Substitutions in a minibinder against a death-on-curing family toxin

The surface covered by the binder was largely helical and hydrophobic, with polar and charged side chains along its borders. It belonged to a type II toxin-antitoxin system death-on-curing family toxin from Bacteroidota. All structures and binding effects described here were computed, and none was measured.

Target sequence: MEYLTKKDIILINQMTIKQHGGNFVPPFNFLNESTVDYLIEAVGGELFGTPVYPKISDKAGLYMFNIISGHAFQDGNKRTGLEVVLLFLKLNDSILK

Starting binder sequence: MSLEDLNNEDIDLMLEVVESAARFYRRRSRRRRAAGEEVDEEADRDFAEFLEALRQELLRLRR

Predicted complex (target, then binder):
């Protein structure tokens, strides 16, 4: 399973703001950085040896939930969340097949 | 990237994920409502509604 990093998510938000406009507050446009930190630690996490988010759809849901509902950035959260999930699915497409 | 740029294979991947996630957050919303966890319930419910709207848009875009 190939996971996106915090740096990947930051870059995707920067790129979507450049392409589509929106507010950007330096250095990384975070409104709620802690939800992204949680996301990075939780997406591959286990509880008592059992994956908390076992399916790729569970992991994708967690990426979108923390970015979009978690208000990770000042702006561009919906586009960032969608682009993050699409990239995640494409990185793991060979595993799904 | 715009959703309109997706091919049918990418739309089908997204639909599978979005449908499964919508069910997950809708179920968790109901559980949290029963437990009296109002803020967490609202967040799950609102996200499930967003995912349903996204599902409808992906269906409209499928060629």
């Amino acid at each position: 399973m190939e996971y996106l990093t915090k740096k990947d998510i930051i870059l995707i938000n920067q790129m979507t703001i450049k392409q589509h406009g929106g507010n950007f507050v330096p250095p990384f446009n975070f409104l709620n950085e802690s939800t992204v930190d949680y996301l990075i630690e939780a997406v591959g996490g286990e509880l008592f040896g059992t994956p908390v988010y076992p399916k790729i759809s569970d992991k994708a849901g967690l990426y979108m939930f923390n970015i979009i509902s978690g208000h990770a950035f000042q702006d561009g959260n919906k586009r960032t969340g969608l682009e993050v999930v699409l990239l995640f699915l494409k990185l793991n497409d060979s595993i799904l097949k | 990237m715009s959703l309109e740029d997706l091919n049918n294979e990418d739309i089908d991947l997204m639909l599978e994920v979005v449908e499964s996630a919508a069910r997950f957050y809708r179920r968790r919303s109901r559980r949290r409502r029963a437990a009296g966890e109002e803020v967490d319930e609202e967040a799950d419910r609102d996200f499930a509604e967003f995912l349903e709207a996204l599902r409808q848009e992906l269906l409209r875009l499928r060629r």

The 63-residue binder laid two helices against the target's Ser57 to Ile68 stretch and Lys78 to Lys90 stretch. Each mutant was made from, and compared with, the incumbent, the best design up to that point.

Mutant 1. With A21H, R28S and F50I, predicted binding was much weaker. Binder Ala21 had grazed target Ser57 and Gly61, Arg28 had brushed Tyr53 and Phe65, and Phe50 had rested against Ile68 and Lys78. The mutant could not be placed reliably, so its contacts were unknown. Histidine may have crowded the first helix while isoleucine left a gap beneath the second.

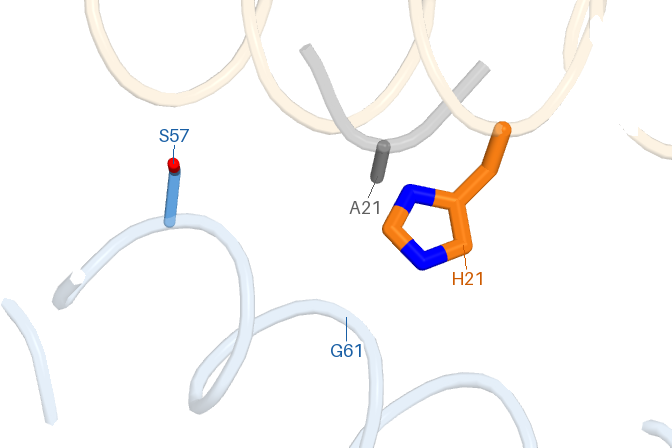
A21H beside target Ser57 and Gly61, with the old side chain gray, the new one orange and target residues blue. Dashes in these pictures mark polar contacts in a single prediction; only those that persist from model to model count as bonds in the text.

Mutant 2. L6I, F47Q and L54V were expected to make a far weaker binder. Binder Phe47 had covered target Met64 and Phe65, Leu54 had met Leu82, and Leu6 had skimmed Leu86. No dependable pose emerged. A polar amide and a shorter valine plausibly buried these greasy residues less well.

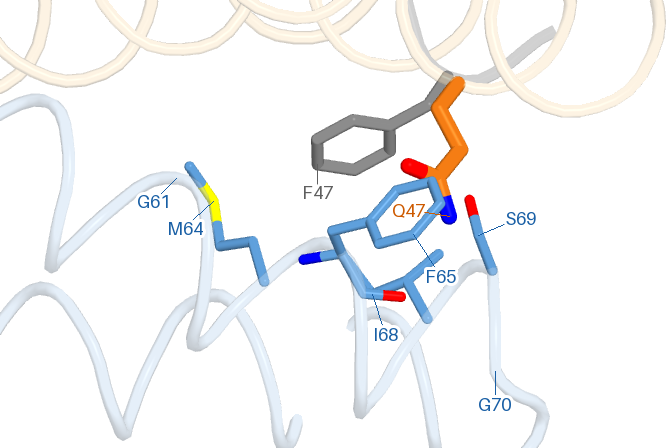
F47Q, laid onto the earlier pose, near target Met64, Phe65 and Ile68.

Mutant 3. For D10H, D44S and F47Y, predicted affinity was much lower. Binder Asp10 had touched target Leu86 and formed a salt bridge with Lys90, whereas Asp44 had only grazed Phe65. The new arrangement was uncertain, but histidine lacked the negative charge for that bridge, and tyrosine added a hydroxyl at a hydrophobic site.

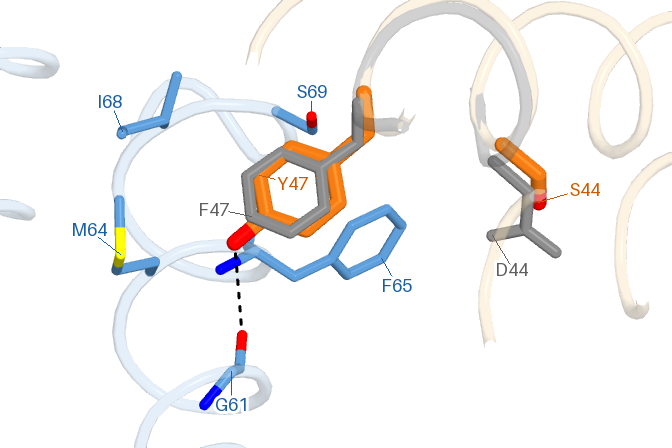
F47Y and D44S with target Met64, Phe65 and Ser69.

Mutant 4. Together, L6V, Y25W and F50G were predicted to be very harmful. Binder Tyr25 had lain against target Gly61 and Phe65 and hydrogen-bonded to the Gly61 backbone. Tryptophan lacked its hydroxyl, while glycine removed the ring beside target Ile68 and tends to loosen helices. Either might explain the lack of a settled pose.

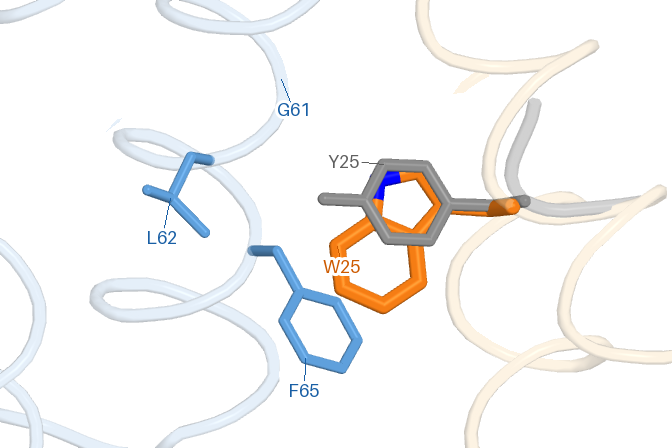
Y25W, laid onto the earlier pose, beside target Gly61, Leu62 and Phe65.

Mutant 5. L13V, A21V and F47Y gave much weaker predicted binding. Binder Leu13 had lightly touched target Leu89 and Leu96. No trustworthy complex was obtained. Valine, branched close to the backbone, suits helices less well than leucine or alanine, so this second appearance of Tyr47 still did not isolate its effect.

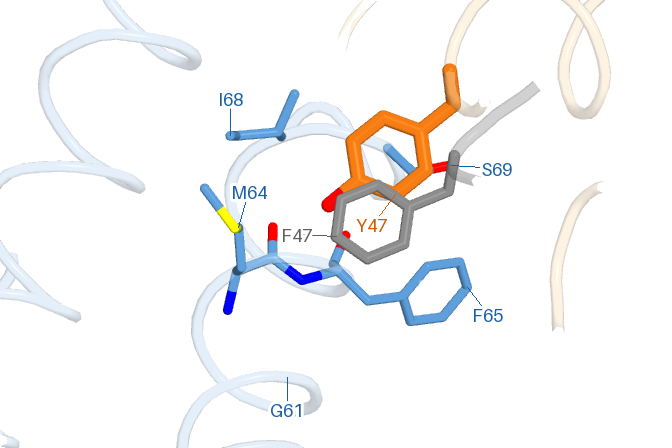
F47Y near target Met64, Phe65 and Ile68.

Mutant 6. Predicted affinity fell steeply with M14E, A21L and F50R. Binder Met14 had nestled against target Val85 and Leu86. The mutant's position was unresolved, but glutamate would have brought a charge to that nonpolar patch, and Arg50 would have faced the like-charged target Lys78.

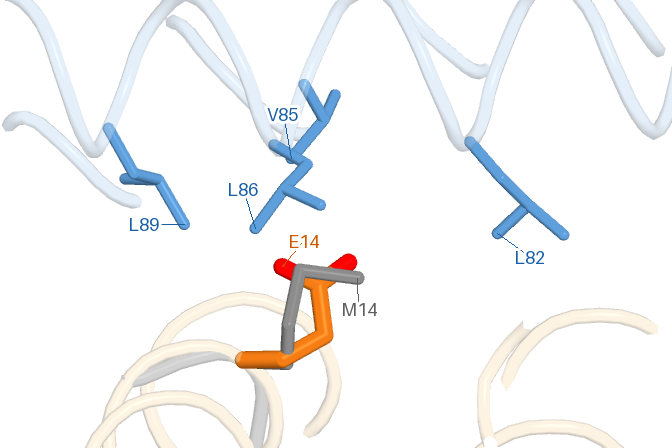
M14E, laid onto the earlier pose, among target Leu82, Val85, Leu86 and Leu89.

Mutant 7. The combination of R28N, A43K and F50W was expected to be a much weaker binder. Binder Asn28 lost the arginine's light contact with target Tyr53 and Phe65, and Lys43 grazed Ser69 as well as Phe65. Trp50 kept the contacts with Ile68 and Lys78 and also reached Leu82. These modest changes did not explain so large a drop.

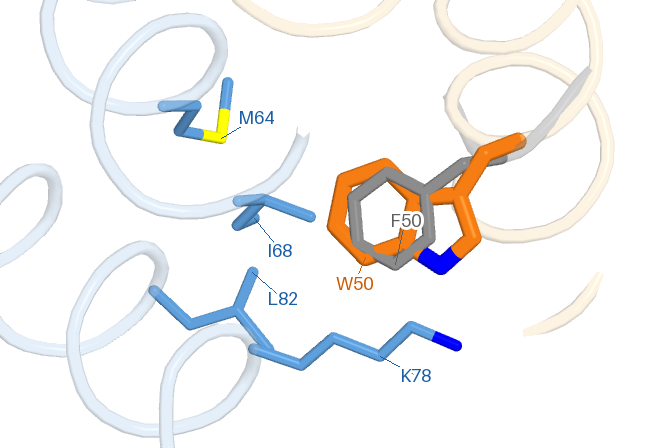
F50W with target Met64, Ile68, Lys78 and Leu82.

Mutant 8. S20N, R28K and F47M lowered predicted affinity sharply. Binder Ser20 had hydrogen-bonded to target Ser57, and the mutant had no reliable pose to show whether asparagine did likewise. Lysine preserved the charge at 28 and methionine the hydrophobicity at 47, suggesting that side-chain shape might matter too.

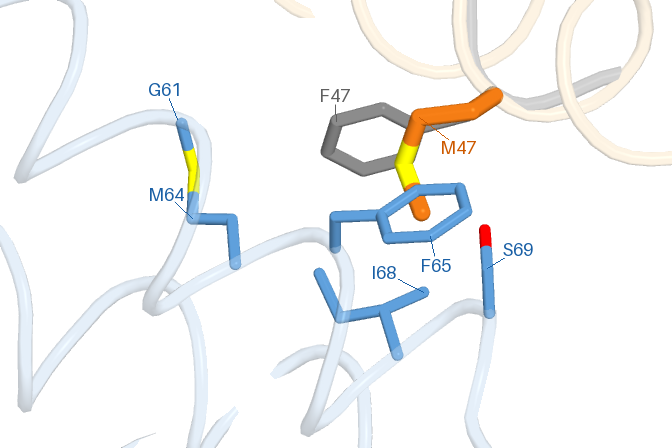
F47M, laid onto the earlier pose, near target Met64, Phe65 and Ile68.

Mutant 9. With A21H, R28E and F47W, binding was predicted to be far weaker. The placement was again uncertain. Larger rings at binder positions 21 and 47 may have crowded the target helix around Gly61 and Met64, although the charge reversal near target Tyr53 and Phe65 could also have contributed.

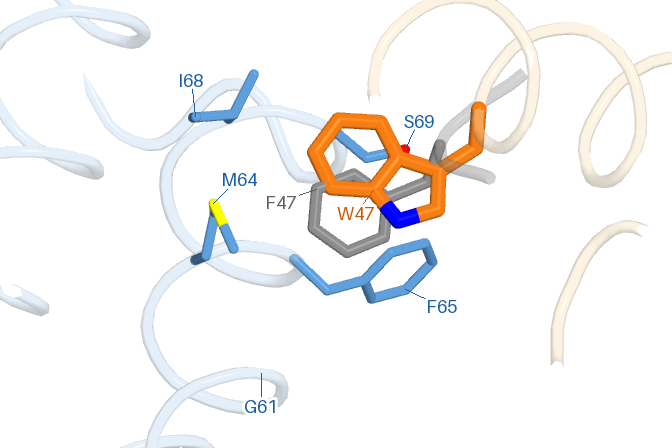
F47W beside target Gly61, Met64 and Phe65.

Mutant 10. L13A, F47L and L51Y were jointly predicted to be very harmful. Binder Phe47 and Leu51 had both leaned on target Met64. Moving the aromatic bulk one helical turn along may have spoiled that fit, while alanine shortened the reach toward Leu89 and Leu96. No credible pose was available to confirm this.

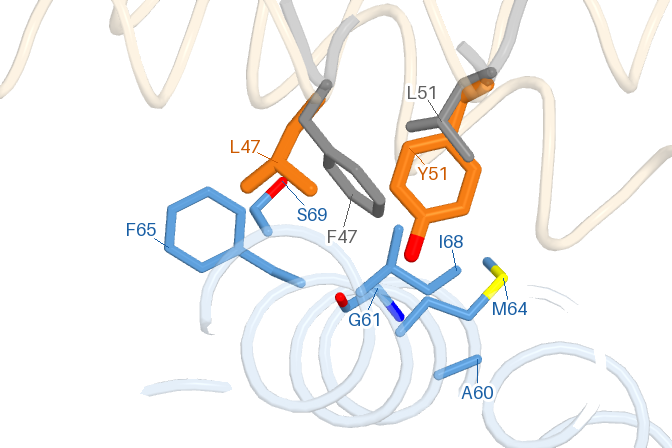
F47L and L51Y, laid onto the earlier pose, around target Met64 and Phe65.

Mutant 11. A much weaker binder was expected from M14F, F47N and F50T. The second helix traded the rings that had covered target Met64, Phe65 and Ile68 for small polar groups, and a rigid ring replaced the flexible methionine beside Val85 and Leu86. Poorer hydrophobic packing probably lay behind the uncertain docking.

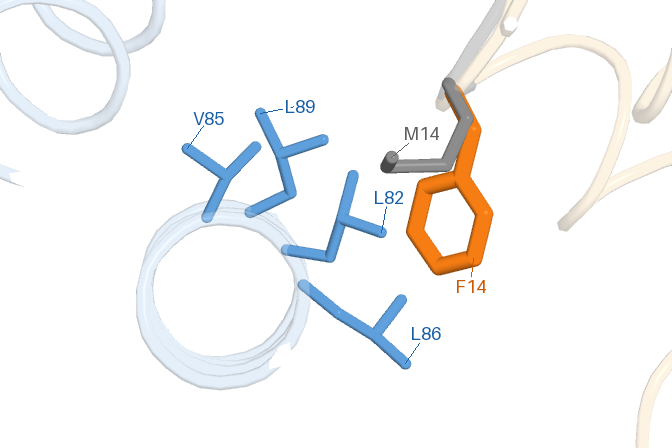
M14F, laid onto the earlier pose, near target Val85, Leu86 and Leu89.

Mutant 12. M1N, E9Y and A43Y produced much lower predicted affinity. Binder Asn1 hydrogen-bonded to target His20, giving up Met1's packing and backbone hydrogen bond with Glu83. Tyr9 replaced a like-charge encounter with Asp93 by packing and a hydrogen bond, and Tyr43 brushed Phe65 and Ser69. Binder Leu13 settled against Leu96, while Asp10 left Leu86. Several changes looked favorable, so the contacts did not account for the result.

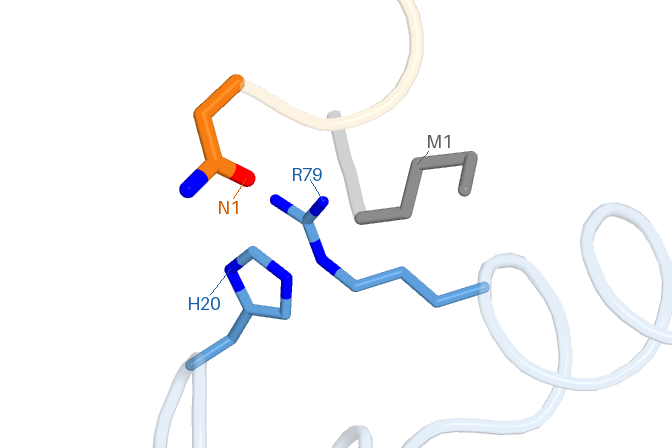
M1N near target His20 and Arg79, with the old binder laid onto the new pose.

Mutant 13. Predicted binding was far weaker for E9A, S20L and Y25H. Alanine removed the binder's negative charge near target Asp93, but leucine could not hydrogen-bond to Ser57, and histidine offered Gly61 and Phe65 a smaller, more polar ring. With the pose undetermined, the cause remained unclear.

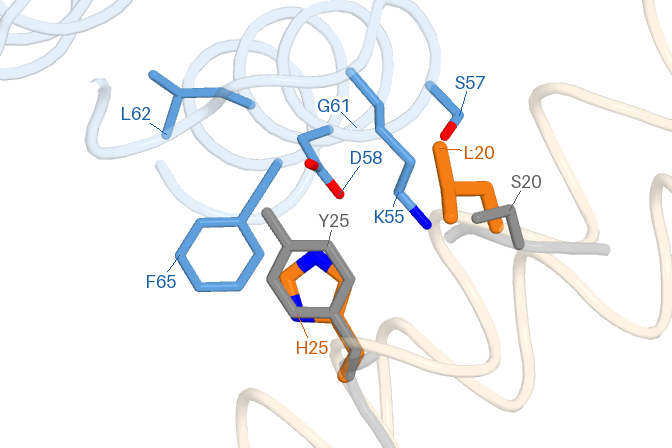
Y25H and S20L, laid onto the earlier pose, with target Ser57, Gly61 and Phe65.

Mutant 14. E9Q, L13F and L51A cut predicted affinity severely, and no convincing complex formed. Any relief from neutralizing binder Glu9 near target Asp93 was apparently outweighed. Phenylalanine may have fitted poorly beside Leu89 and Leu96, and alanine probably fell short of Met64.

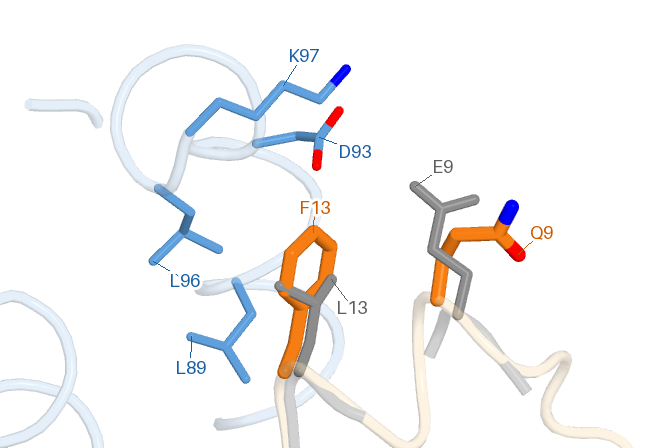
L13F and E9Q near target Leu89, Asp93 and Leu96.

Mutant 15. With E16D, A34S and F50W, predicted binding was stronger, and this mutant became the incumbent. Binder positions 16 and 34 had no stable target contact before or after. Trp50 retained target Ile68 and Lys78 and added Leu82, while binder Ser20 lost its hydrogen bond to Ser57. The broader ring plausibly helped, but it had made the same contacts in mutant 7, so its companions evidently mattered.

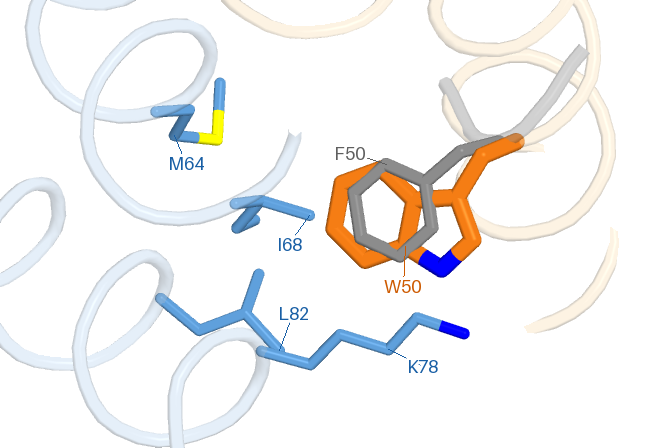
F50W among target Met64, Ile68, Lys78 and Leu82.

Mutant 16. Adding M1I, S20A and S29R raised predicted affinity, and all were carried forward. In the incumbent, binder Met1 had lain against target Leu82, Glu83 and Leu86, with backbone hydrogen bonds to His20, Arg79 and Glu83. The pose shifted, and Ile1 instead met Leu86, Lys90 and Leu96. Ala20 grazed Asp58 and Gly61 in addition to Ser57; position 29 still made no lasting contact. Binder Leu3 gained Leu86 and Leu6 gained Ile95 and Leu96, while Asp10 lost Leu86 and the Lys90 salt bridge, and Val17 left Leu89. Better hydrophobic burial of the binder's N-terminus may have outweighed those losses, though no substitution was isolated.

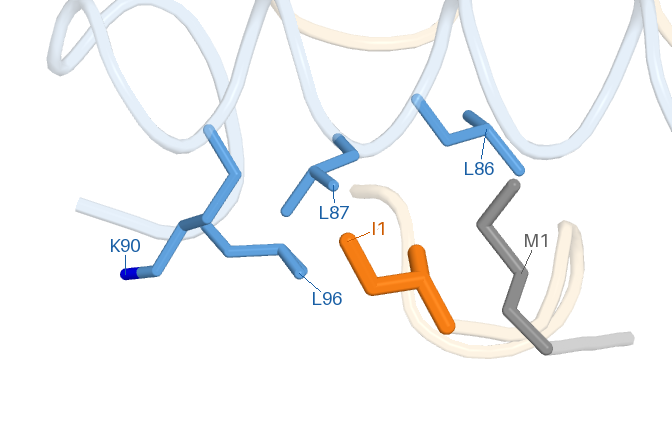
M1I beside target Leu86, Lys90 and Leu96, with the old binder laid onto the new pose.

Mutant 16 was the best design overall, carrying M1I, E16D, S20A, S29R, A34S and F50W. Its interface was modelled with confidence, and it was expected to be a far stronger binder than the starting design.

Final binder sequence: ISLEDLNNEDIDLMLDVVEAAARFYRRRRRRRRSAGEEVDEEADRDFAEWLEALRQELLRLRR

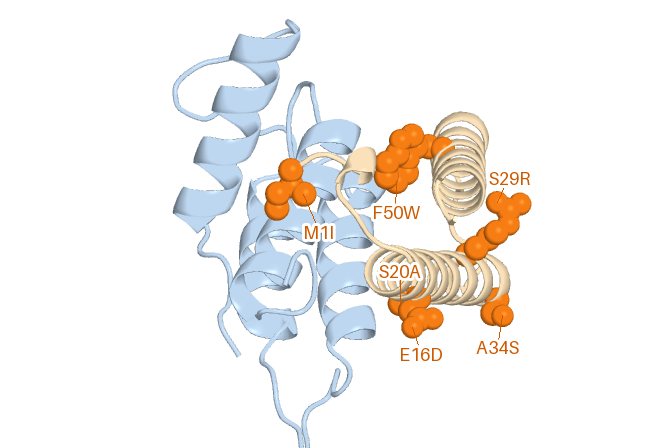
The final complex, with the target pale blue, the binder pale orange and side chains that differ from the start as orange spheres.

For this target, the predictions favored broad hydrophobic coverage. Binder Phe24, Tyr25 and Phe47 surrounded target Phe65, while Trp50 covered Met64, Ile68 and Lys78. Val17, Ala21 and Leu54 also met Met64. Aliphatic side chains at 1, 3, 6 and 13, with Met14, covered the patch from target Val85 to Leu96. Polar partners completed the interface: binder Arg23 with target Asp58, Asp46 with Lys78, Arg28 with Ser69, and Asp10 with the Leu96 backbone.

The predictions favored keeping phenylalanine at 47, a large aromatic at 50, tyrosine at 25, alanine at 21 and arginine at 28. They argued against charged or small polar residues over the hydrophobic patches, and against shortening the leucines at 13, 51 and 54. Because substitutions always came in groups, these preferences were inferences from combinations.